# Substitutions in an antibody Fv against 8-oxo-dGTP diphosphatase

The target, a bacterial 8-oxo-dGTP diphosphatase: MKKEINVVGAVLVKENKILCCQRGPGRSLAYLWEFPGGKIEVGETKIDALARELKEELKISVSIEKNEFAFCRFDYDFGVVHLTTFICHLIDGEPELTEHIAIKWLEPKDIGELDWETADLPTVSKIVQEGIR

The starting Fv, numbered sequentially along each chain: VH: EVQLQESGPSLVKPSQTLSLTCSVTGDSKAGKFLSWIRKFPGNKLEYMGYIFFNGYTGYHPSLKSRISITRDTSKNQHYLQLSSVTTEDTATYYCANFFLDYWGEGTLVTVSA VL: DIVLTQSPATLSVTPGDSVSLSCRASQSVSNHLHWYQQKSHESPRLLIKYADELVSGIPSRFSGSGSGTDFTLSINSVETEDFGMYFCQQSYGDPVTFGGGTKLEIK

Modelled complex:
Amino acid sequence: MKKEINVVGAVLVKENKILCCQRGPGRSLAYLWEFPGGKIEVGETKIDALARELKEELKISVSIEKNEFAFCRFDYDFGVVHLTTFICHLIDGEPELTEHIAIKWLEPKDIGELDWETADLPTVSKIVQEGIR
Amino acid sequence: EVQLQESGPSLVKPSQTLSLTCSVTGDSKAGKFLSWIRKFPGNKLEYMGYIFFNGYTGYHPSLKSRISITRDTSKNQHYLQLSSVTTEDTATYYCANFFLDYWGEGTLVTVSA
Amino acid sequence: DIVLTQSPATLSVTPGDSVSLSCRASQSVSNHLHWYQQKSHESPRLLIKYADELVSGIPSRFSGSGSGTDFTLSINSVETEDFGMYFCQQSYGDPVTFGGGTKLEIK
Repeated sequence: MKKEINVVGAVLVKENKILCCQRGPGRSLAYLWEFPGGKIEVGETKIDALARELKEELKISVSIEKNEFAFCRFDYDFGVVHLTTFICHLIDGEPELTEHIAIKWLEPKDIGELDWETADLPTVSKIVQEGIR
Repeated sequence: EVQLQESGPSLVKPSQTLSLTCSVTGDSKAGKFLSWIRKFPGNKLEYMGYIFFNGYTGYHPSLKSRISITRDTSKNQHYLQLSSVTTEDTATYYCANFFLDYWGEGTLVTVSA
Repeated sequence: DIVLTQSPATLSVTPGDSVSLSCRASQSVSNHLHWYQQKSHESPRLLIKYADELVSGIPSRFSGSGSGTDFTLSINSVETEDFGMYFCQQSYGDPVTFGGGTKLEIK
């Protein structure tokens, strides 16, 4: 019986561009690109977890759209990962690199060129196909 | 403006390998992330698996020993192979994008001796 | 696998009737339940995503509701072009699964 791992991620939008973050060398799948976010902790809603993670990782405050943008489930040897992504808009701050080695702001048509972490690919597919609304 | 088109043989004998091609033309958004689905006689739909543009694949557990999804990015083509077919594999086969909101026209494959 | 059970299997109606189609999941799928229409000789067409979000270009007589395990597709005042098969699909669990379908047919 595998444990369930619930993760949230941000499609952070500014001027029709999306923030893409590159993983650092001290993490699994180093140097791949990802949407910022993290695990939902006990007692948190998805939106609270995402707001907390963005503050911790990037030192920013965002508004988070209520509707989920994309969802995926991956069955890994260590557990079943559930990733939910949300469209976010910057309220305050500028992204600071704390855990990531690079960031890029890219339009929807360009994000498919990055080497994405696998769990983020469903969200990337939706952005490329539909744009950000 | 995007088109997904399935092609391949319409008749396959039991124990052979079913091989189908999905060609993507027009707007290539759907071709970056592709799924294969089949519809059996009696209107039952089964999600078979997917491939992302980086080559990562995921397969339905019941098919995992028999299925292969591959791609040729230079031709904008994706391939489904299903080995050791039986008459129970008779179905209409569709390709679609990952979120299943753009579908090809489908191609009927009959498995018969 | 998460099993989606659709009922009724067949629904015979006269144009102008309002109908509801049921989809029940064997375990919670949150709001990750989607509805498709498939007419004869056509590919499936997405109608409703995430339980209740109407897809752009789909007539407003279609609506969806529910969360968790019980979901409903409603068609207010069925039109002649609405006859065909309707499928629910969940994207919460792996693998993705479809319901067995409801056939909407003219009485």

All structures and binding outcomes here were predicted and scored by computer, not measured.

1. The first mutant changed VH Phe53 to Tyr, VH Tyr56 to Val and VL Tyr92 to His. Predicted affinity was far higher, and it became the baseline. Tyr53, in CDR-H2, kept the contact with target Leu121, reached Gly112, and hydrogen-bonded to the backbone of Gly112 and Leu114, which phenylalanine's bare ring cannot do. The two smaller residues gave up packing, Val56 against target Phe74 and Thr118, and His92 against target Phe71 and His82. The added hydroxyl may have helped, but its contribution was not isolated.

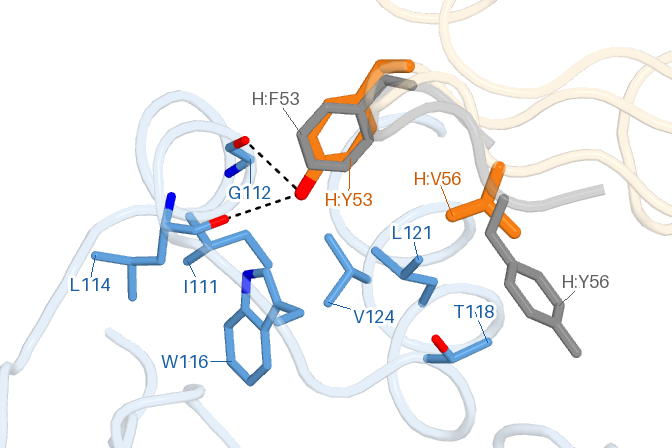
VH Phe53 to Tyr and Tyr56 to Val near target Gly112, Thr118 and Leu121, with old side chains gray, new ones orange and target residues blue. Here and below, any dashes link polar atoms that lie close in one sampled model; the text follows the consensus of the predictions, so the two can differ.

2. VH Phe52 to Lys, Tyr53 to Arg and Tyr102 to Trp gave much lower predicted affinity. The mutant could not be placed reliably on the target. In the baseline, Phe52 lay against target Phe74, Leu121 and Pro122, with Tyr53 also on Leu121, while Tyr102 only grazed Gln129. Two positive charges probably suited this hydrophobic patch poorly.

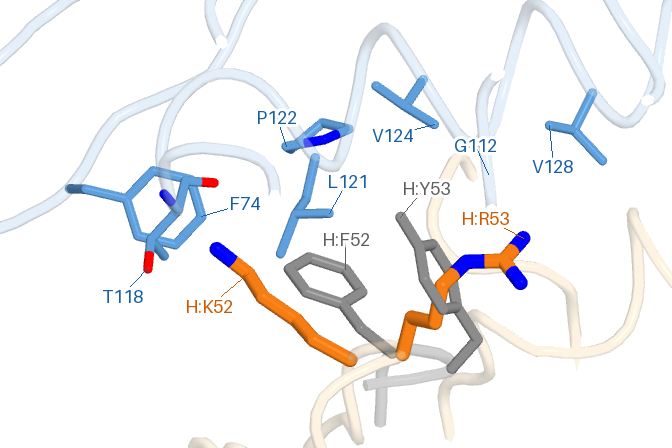
VH Phe52 to Lys and Tyr53 to Arg, overlaid on the baseline pose near target Phe74, Leu121 and Pro122.

3. With VH Phe33 to Met, VH Tyr53 to Asn and VL Asp94 to Pro, predicted affinity was about unchanged, and the baseline stayed. Met33 kept target Ser125 but traded Val124 for Leu121 and Pro122. Asn53 lost the tyrosine's backbone bonds, while Pro94 settled against target Arg73 and VH Asn54 gained a hydrogen bond to target Thr118. Gains and losses may have cancelled.

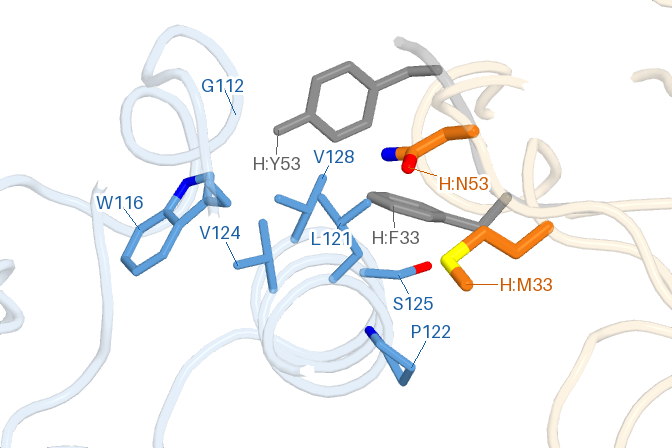
VH Phe33 to Met and Tyr53 to Asn beside target Leu121, Pro122 and Ser125.

4. VL Tyr50 to Phe and Gly93 to Lys came out roughly level with the baseline and were not kept. Without its hydroxyl, residue 50 exchanged a hydrogen bond to the target's Phe71 backbone for packing against Glu68, Ala70 and Phe71. Salt bridges formed from Lys93 to target Glu4 and from VL Asp94 to target Arg73. Such pairs often yield little when water competes for the charges.

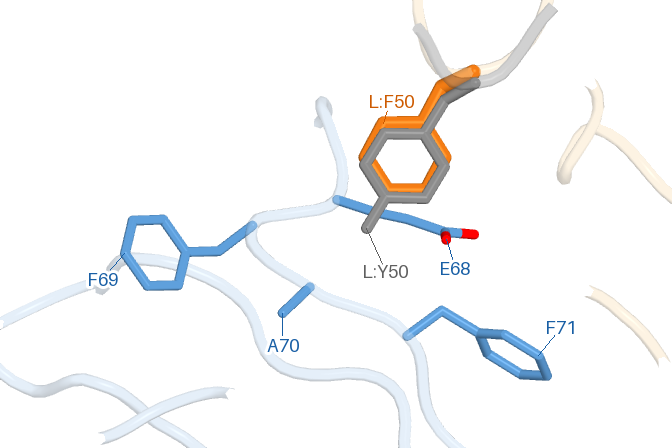
VL Tyr50 to Phe beside target Glu68, Ala70 and Phe71.

5. The single substitution VL His32 to Trp was far inferior by the score. This CDR-L1 histidine had hydrogen-bonded to target Glu68 while resting against Phe71. No dependable structure emerged for the mutant, but the site plausibly requires histidine's particular combination of a compact ring and polar nitrogens.

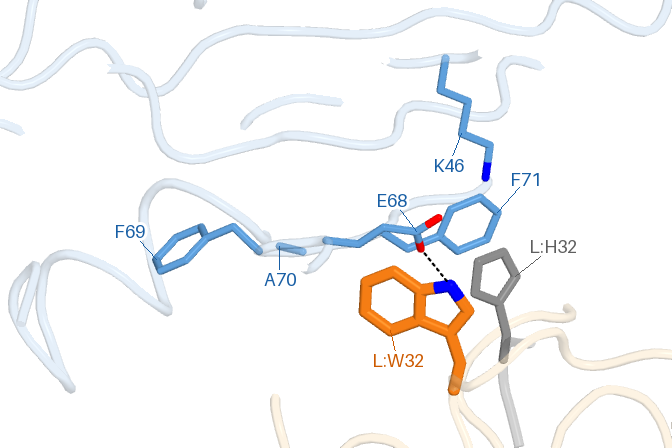
VL His32 to Trp near target Glu68 and Phe71.

6. Changing VH Lys32 to Leu and Phe33 to Asn, both in CDR-H1, gave higher predicted affinity and a new baseline. Leu32 gave up a salt bridge with target Glu113 and lay against Gln129. Asn33 replaced ring packing on target Val124 and Ser125 with a hydrogen bond to the Leu121 backbone. Nearby, the VH Gly31 backbone gained a bond to target Ser125, although VH Tyr53 and Asn97 lost theirs to target Leu114 and Gln129, respectively. The pair may have let the loop sit better along the target helix.

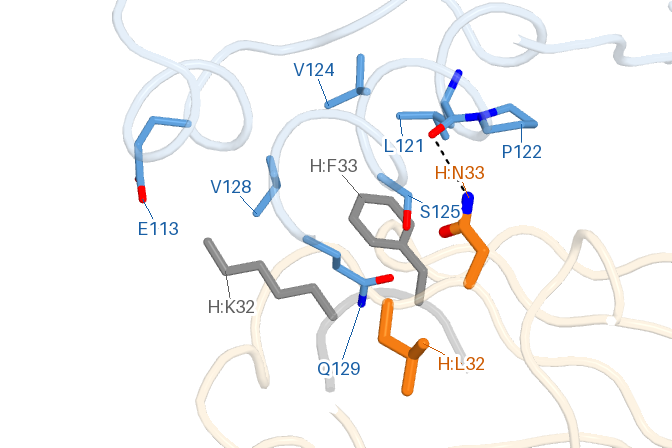
VH Lys32 to Leu and Phe33 to Asn with target Glu113, Leu121, Ser125 and Gln129.

7. The mutant combining VH Asn33 to Arg with VL Ser30 to Met and Tyr50 to Phe had far lower predicted affinity. Its binding geometry was uncertain. Asn33 and Tyr50 had bonded to the target backbone at Leu121 and Phe71, whereas Ser30 scarcely reached target Lys46. Since Phe50 was tolerated in mutant 4, the long, charged arginine is the likelier culprit, though Met30 cannot be excluded.

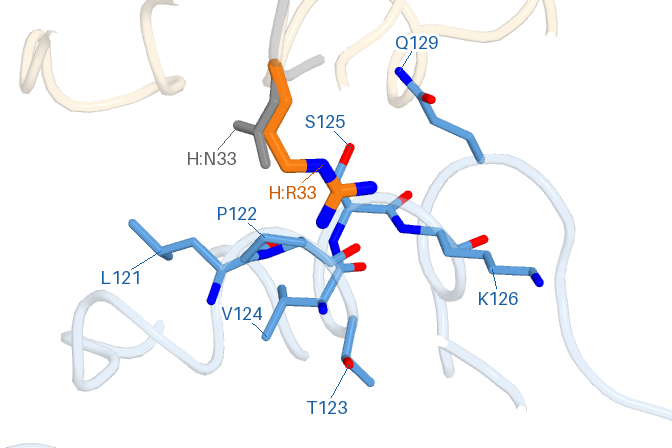
VH Asn33 to Arg, overlaid on the baseline pose near target Leu121 and Ser125.

8. VH Leu32 to Ile, VH Phe52 to Met and VL His32 to Asn together proved much inferior by the score. No trustworthy complex was predicted. Leu32 had touched target Gln129, Phe52 had covered the patch around target Phe74 and Leu121, and His32 had met target Glu68 and Phe71. Methionine is still hydrophobic and asparagine still polar, so the loss of two flat rings may have mattered.

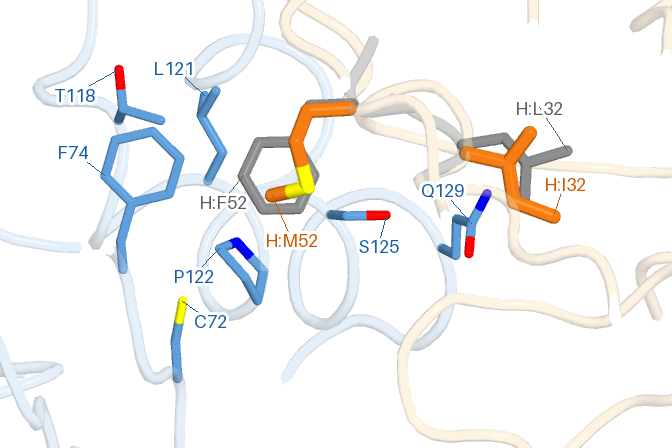
VH Leu32 to Ile and Phe52 to Met, overlaid on the baseline pose near target Phe74, Leu121 and Gln129.

9. After VH Tyr53 to Ile, VH Asn54 to Gly and VL Tyr50 to Arg, predicted affinity was much lower. Ile53 touched target Gly112 instead of Leu121 and Val124, and Gly54 lost hold of Leu121. Arg50 met target Glu68 but forfeited the Phe71 backbone bond and brought its positive charge near Lys126. VH Gly31 and Asn33 also lost their hydrogen bonds, so the damage was probably spread over both chains.

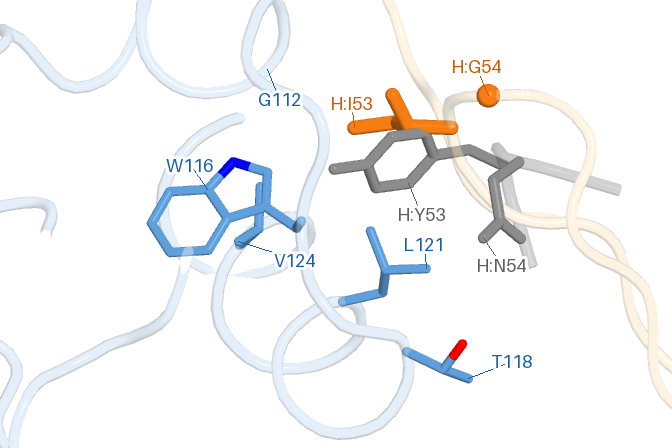
VH Tyr53 to Ile and Asn54 to Gly near target Gly112, Leu121 and Val124.

10. Pairing VH Asn54 to Leu with VL His92 to Gly produced a mutant far inferior by the score. Leu54 lay against target Leu121 as asparagine had, and residue 92 remained in marginal contact with target Phe71, Arg73 and His82. The contacts do not explain this result.

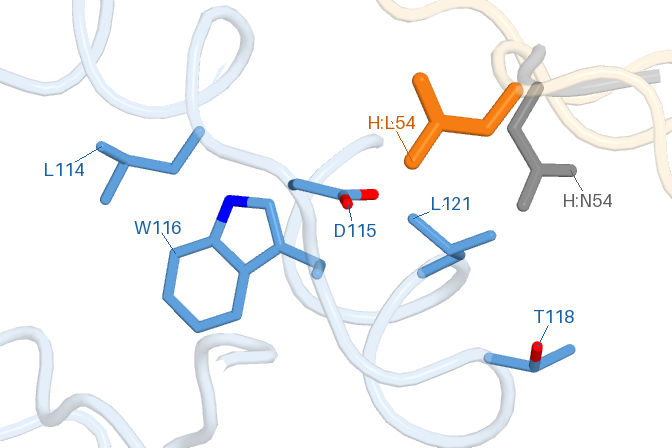
VH Asn54 to Leu beside target Thr118 and Leu121.

11. VH Phe99 to Leu with VL His32 to Asn left predicted affinity far lower. The complex could not be modelled with confidence. Phe99, in CDR-H3, had spanned target Ala70 on a strand and Pro122 and Lys126 on a helix. Leucine may have been too small to bridge them, but losing the histidine's contacts could also account for the drop.

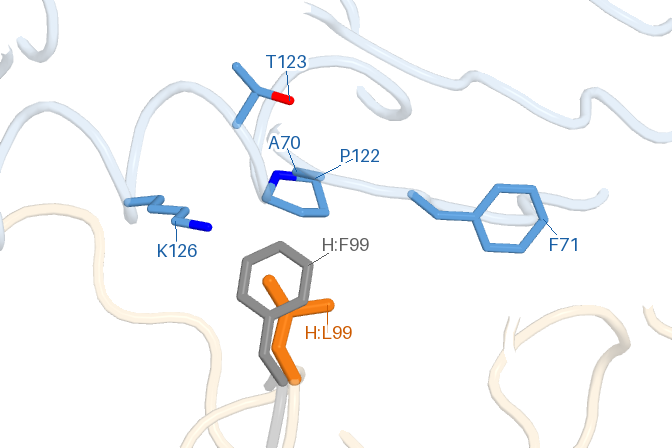
VH Phe99 to Leu, overlaid on the baseline pose near target Ala70, Pro122 and Lys126.

12. Two CDR-H3 substitutions, VH Phe98 to Leu and Tyr102 to Leu, gave lower predicted affinity. Leu98 still touched target Pro122, while Leu102 lost the tyrosine's faint contact with target Glu130. Aromatic rings stack well on proline, which might favor Phe98, but the contacts changed too little to settle the cause.

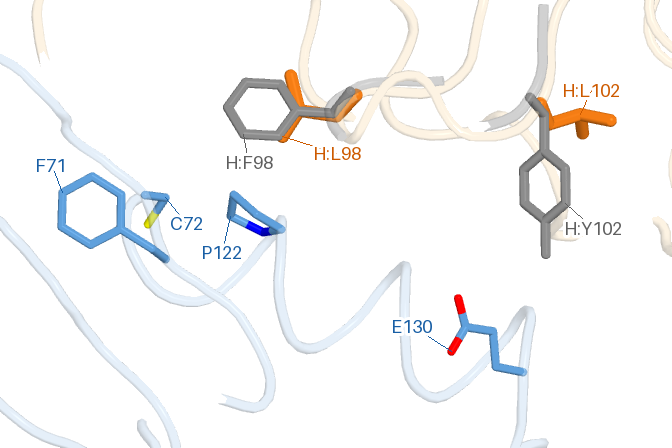
VH Phe98 to Leu and Tyr102 to Leu with target Pro122 and Glu130.

13. The next mutant carried VH Phe52 to Leu, VH Phe99 to Ile and VL His32 to Tyr. It was greatly inferior by the score, and its position on the target was unresolved. Both phenylalanines had contacted target Pro122, and branched side chains may not have reproduced their flat surfaces. Tyrosine may also have been too long for histidine's bond to target Glu68.

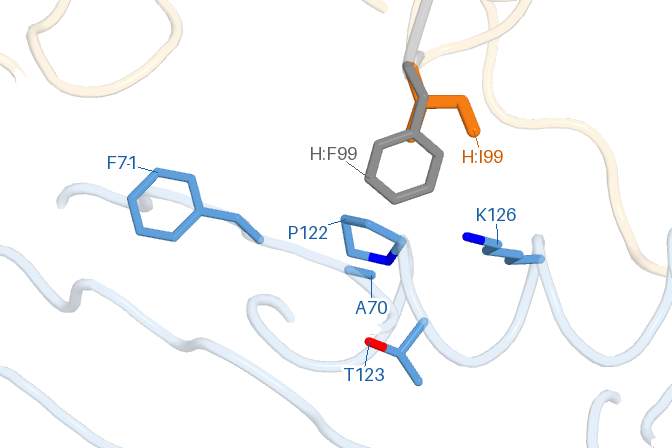
VH Phe99 to Ile, overlaid on the baseline pose near target Ala70, Pro122 and Lys126.

14. For VH Tyr102 to Val with VL Glu53 to Arg, predicted affinity was much lower. Val102 made no lasting target contact. Arg53 stayed against target Asn67 and added a bond to the Glu68 backbone, but VL Asn31 lost its bond to Glu68, and VL Tyr50 lost both its bond and its packing at target Phe71. One new interaction apparently came at the expense of its neighbors.

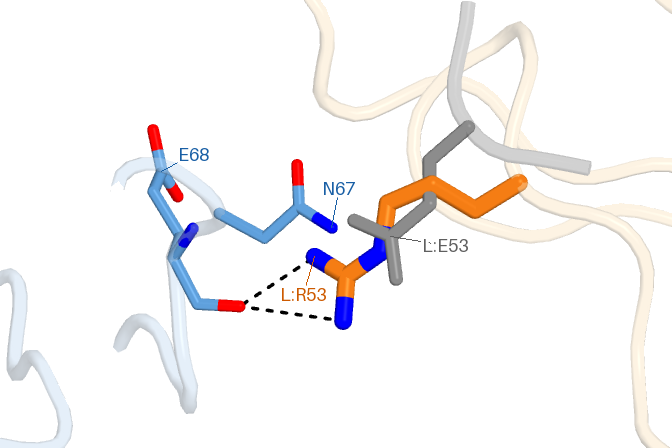
VL Glu53 to Arg beside target Asn67 and Glu68.

15. VH Gly31 to Ala, made alone, was superior by the score and was kept. The backbone bond to target Ser125 survived, and the added methyl group reached Val128. VH Tyr102 and the VH Ala30 backbone also gained hydrogen bonds to target Gln129. Alanine probably filled a small hydrophobic gap and may have steadied the loop.

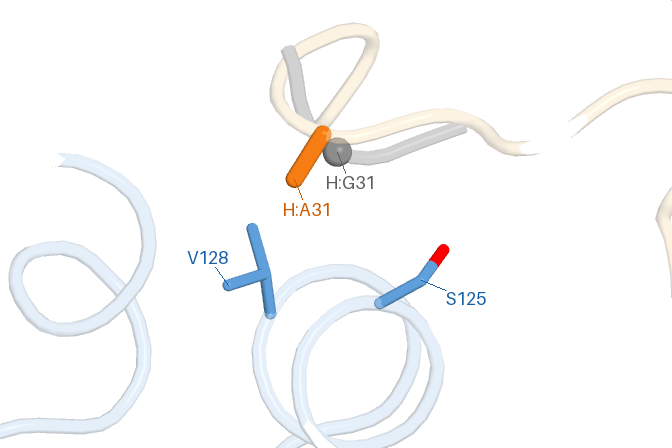
VH Gly31 to Ala beside target Ser125 and Val128.

Mutant 15 was the best design overall, with far higher predicted affinity than the start. It carried VH Ala31, Leu32, Asn33, Tyr53 and Val56, along with VL His92.

Its sequence: VH: EVQLQESGPSLVKPSQTLSLTCSVTGDSKAALNLSWIRKFPGNKLEYMGYIFYNGVTGYHPSLKSRISITRDTSKNQHYLQLSSVTTEDTATYYCANFFLDYWGEGTLVTVSA VL: DIVLTQSPATLSVTPGDSVSLSCRASQSVSNHLHWYQQKSHESPRLLIKYADELVSGIPSRFSGSGSGTDFTLSINSVETEDFGMYFCQQSHGDPVTFGGGTKLEIK

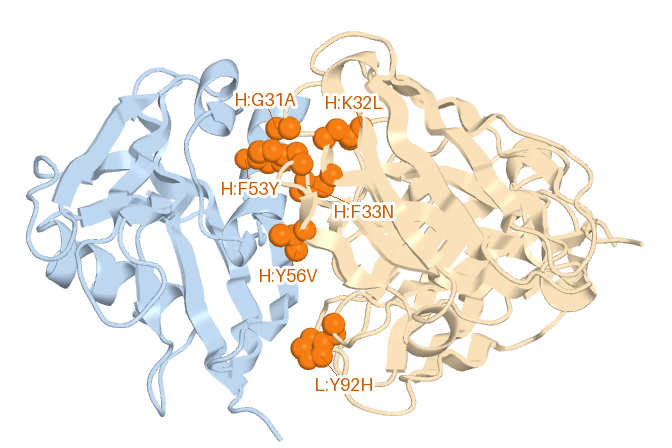
The final complex, with the target pale blue, the binder pale orange and the substituted side chains as orange spheres.

The predictions favor aromatic rings at VH 52, 53, 98 and 99, covering the target's hydrophobic surface of Ala70, Phe74, Leu121, Pro122 and Val124. Along the target helix from Leu121 to Gln129, they favor compact residues and hydrogen bonds involving backbone, with alanine at VH 31 and the leucine and asparagine pair at VH 32 and 33. At target Glu68 and Phe71, they favor VL His32, supported by VL Asn31 and an aromatic ring at VL 50.

They disfavor positive charges at VH 33, 52 and 53 or VL 50 and 53, aliphatic replacements for the central phenylalanines, and every replacement tried for VL His32. Only VH Gly31 to Ala and VL His32 to Trp were tested alone, so the other preferences are inferences from combined substitutions.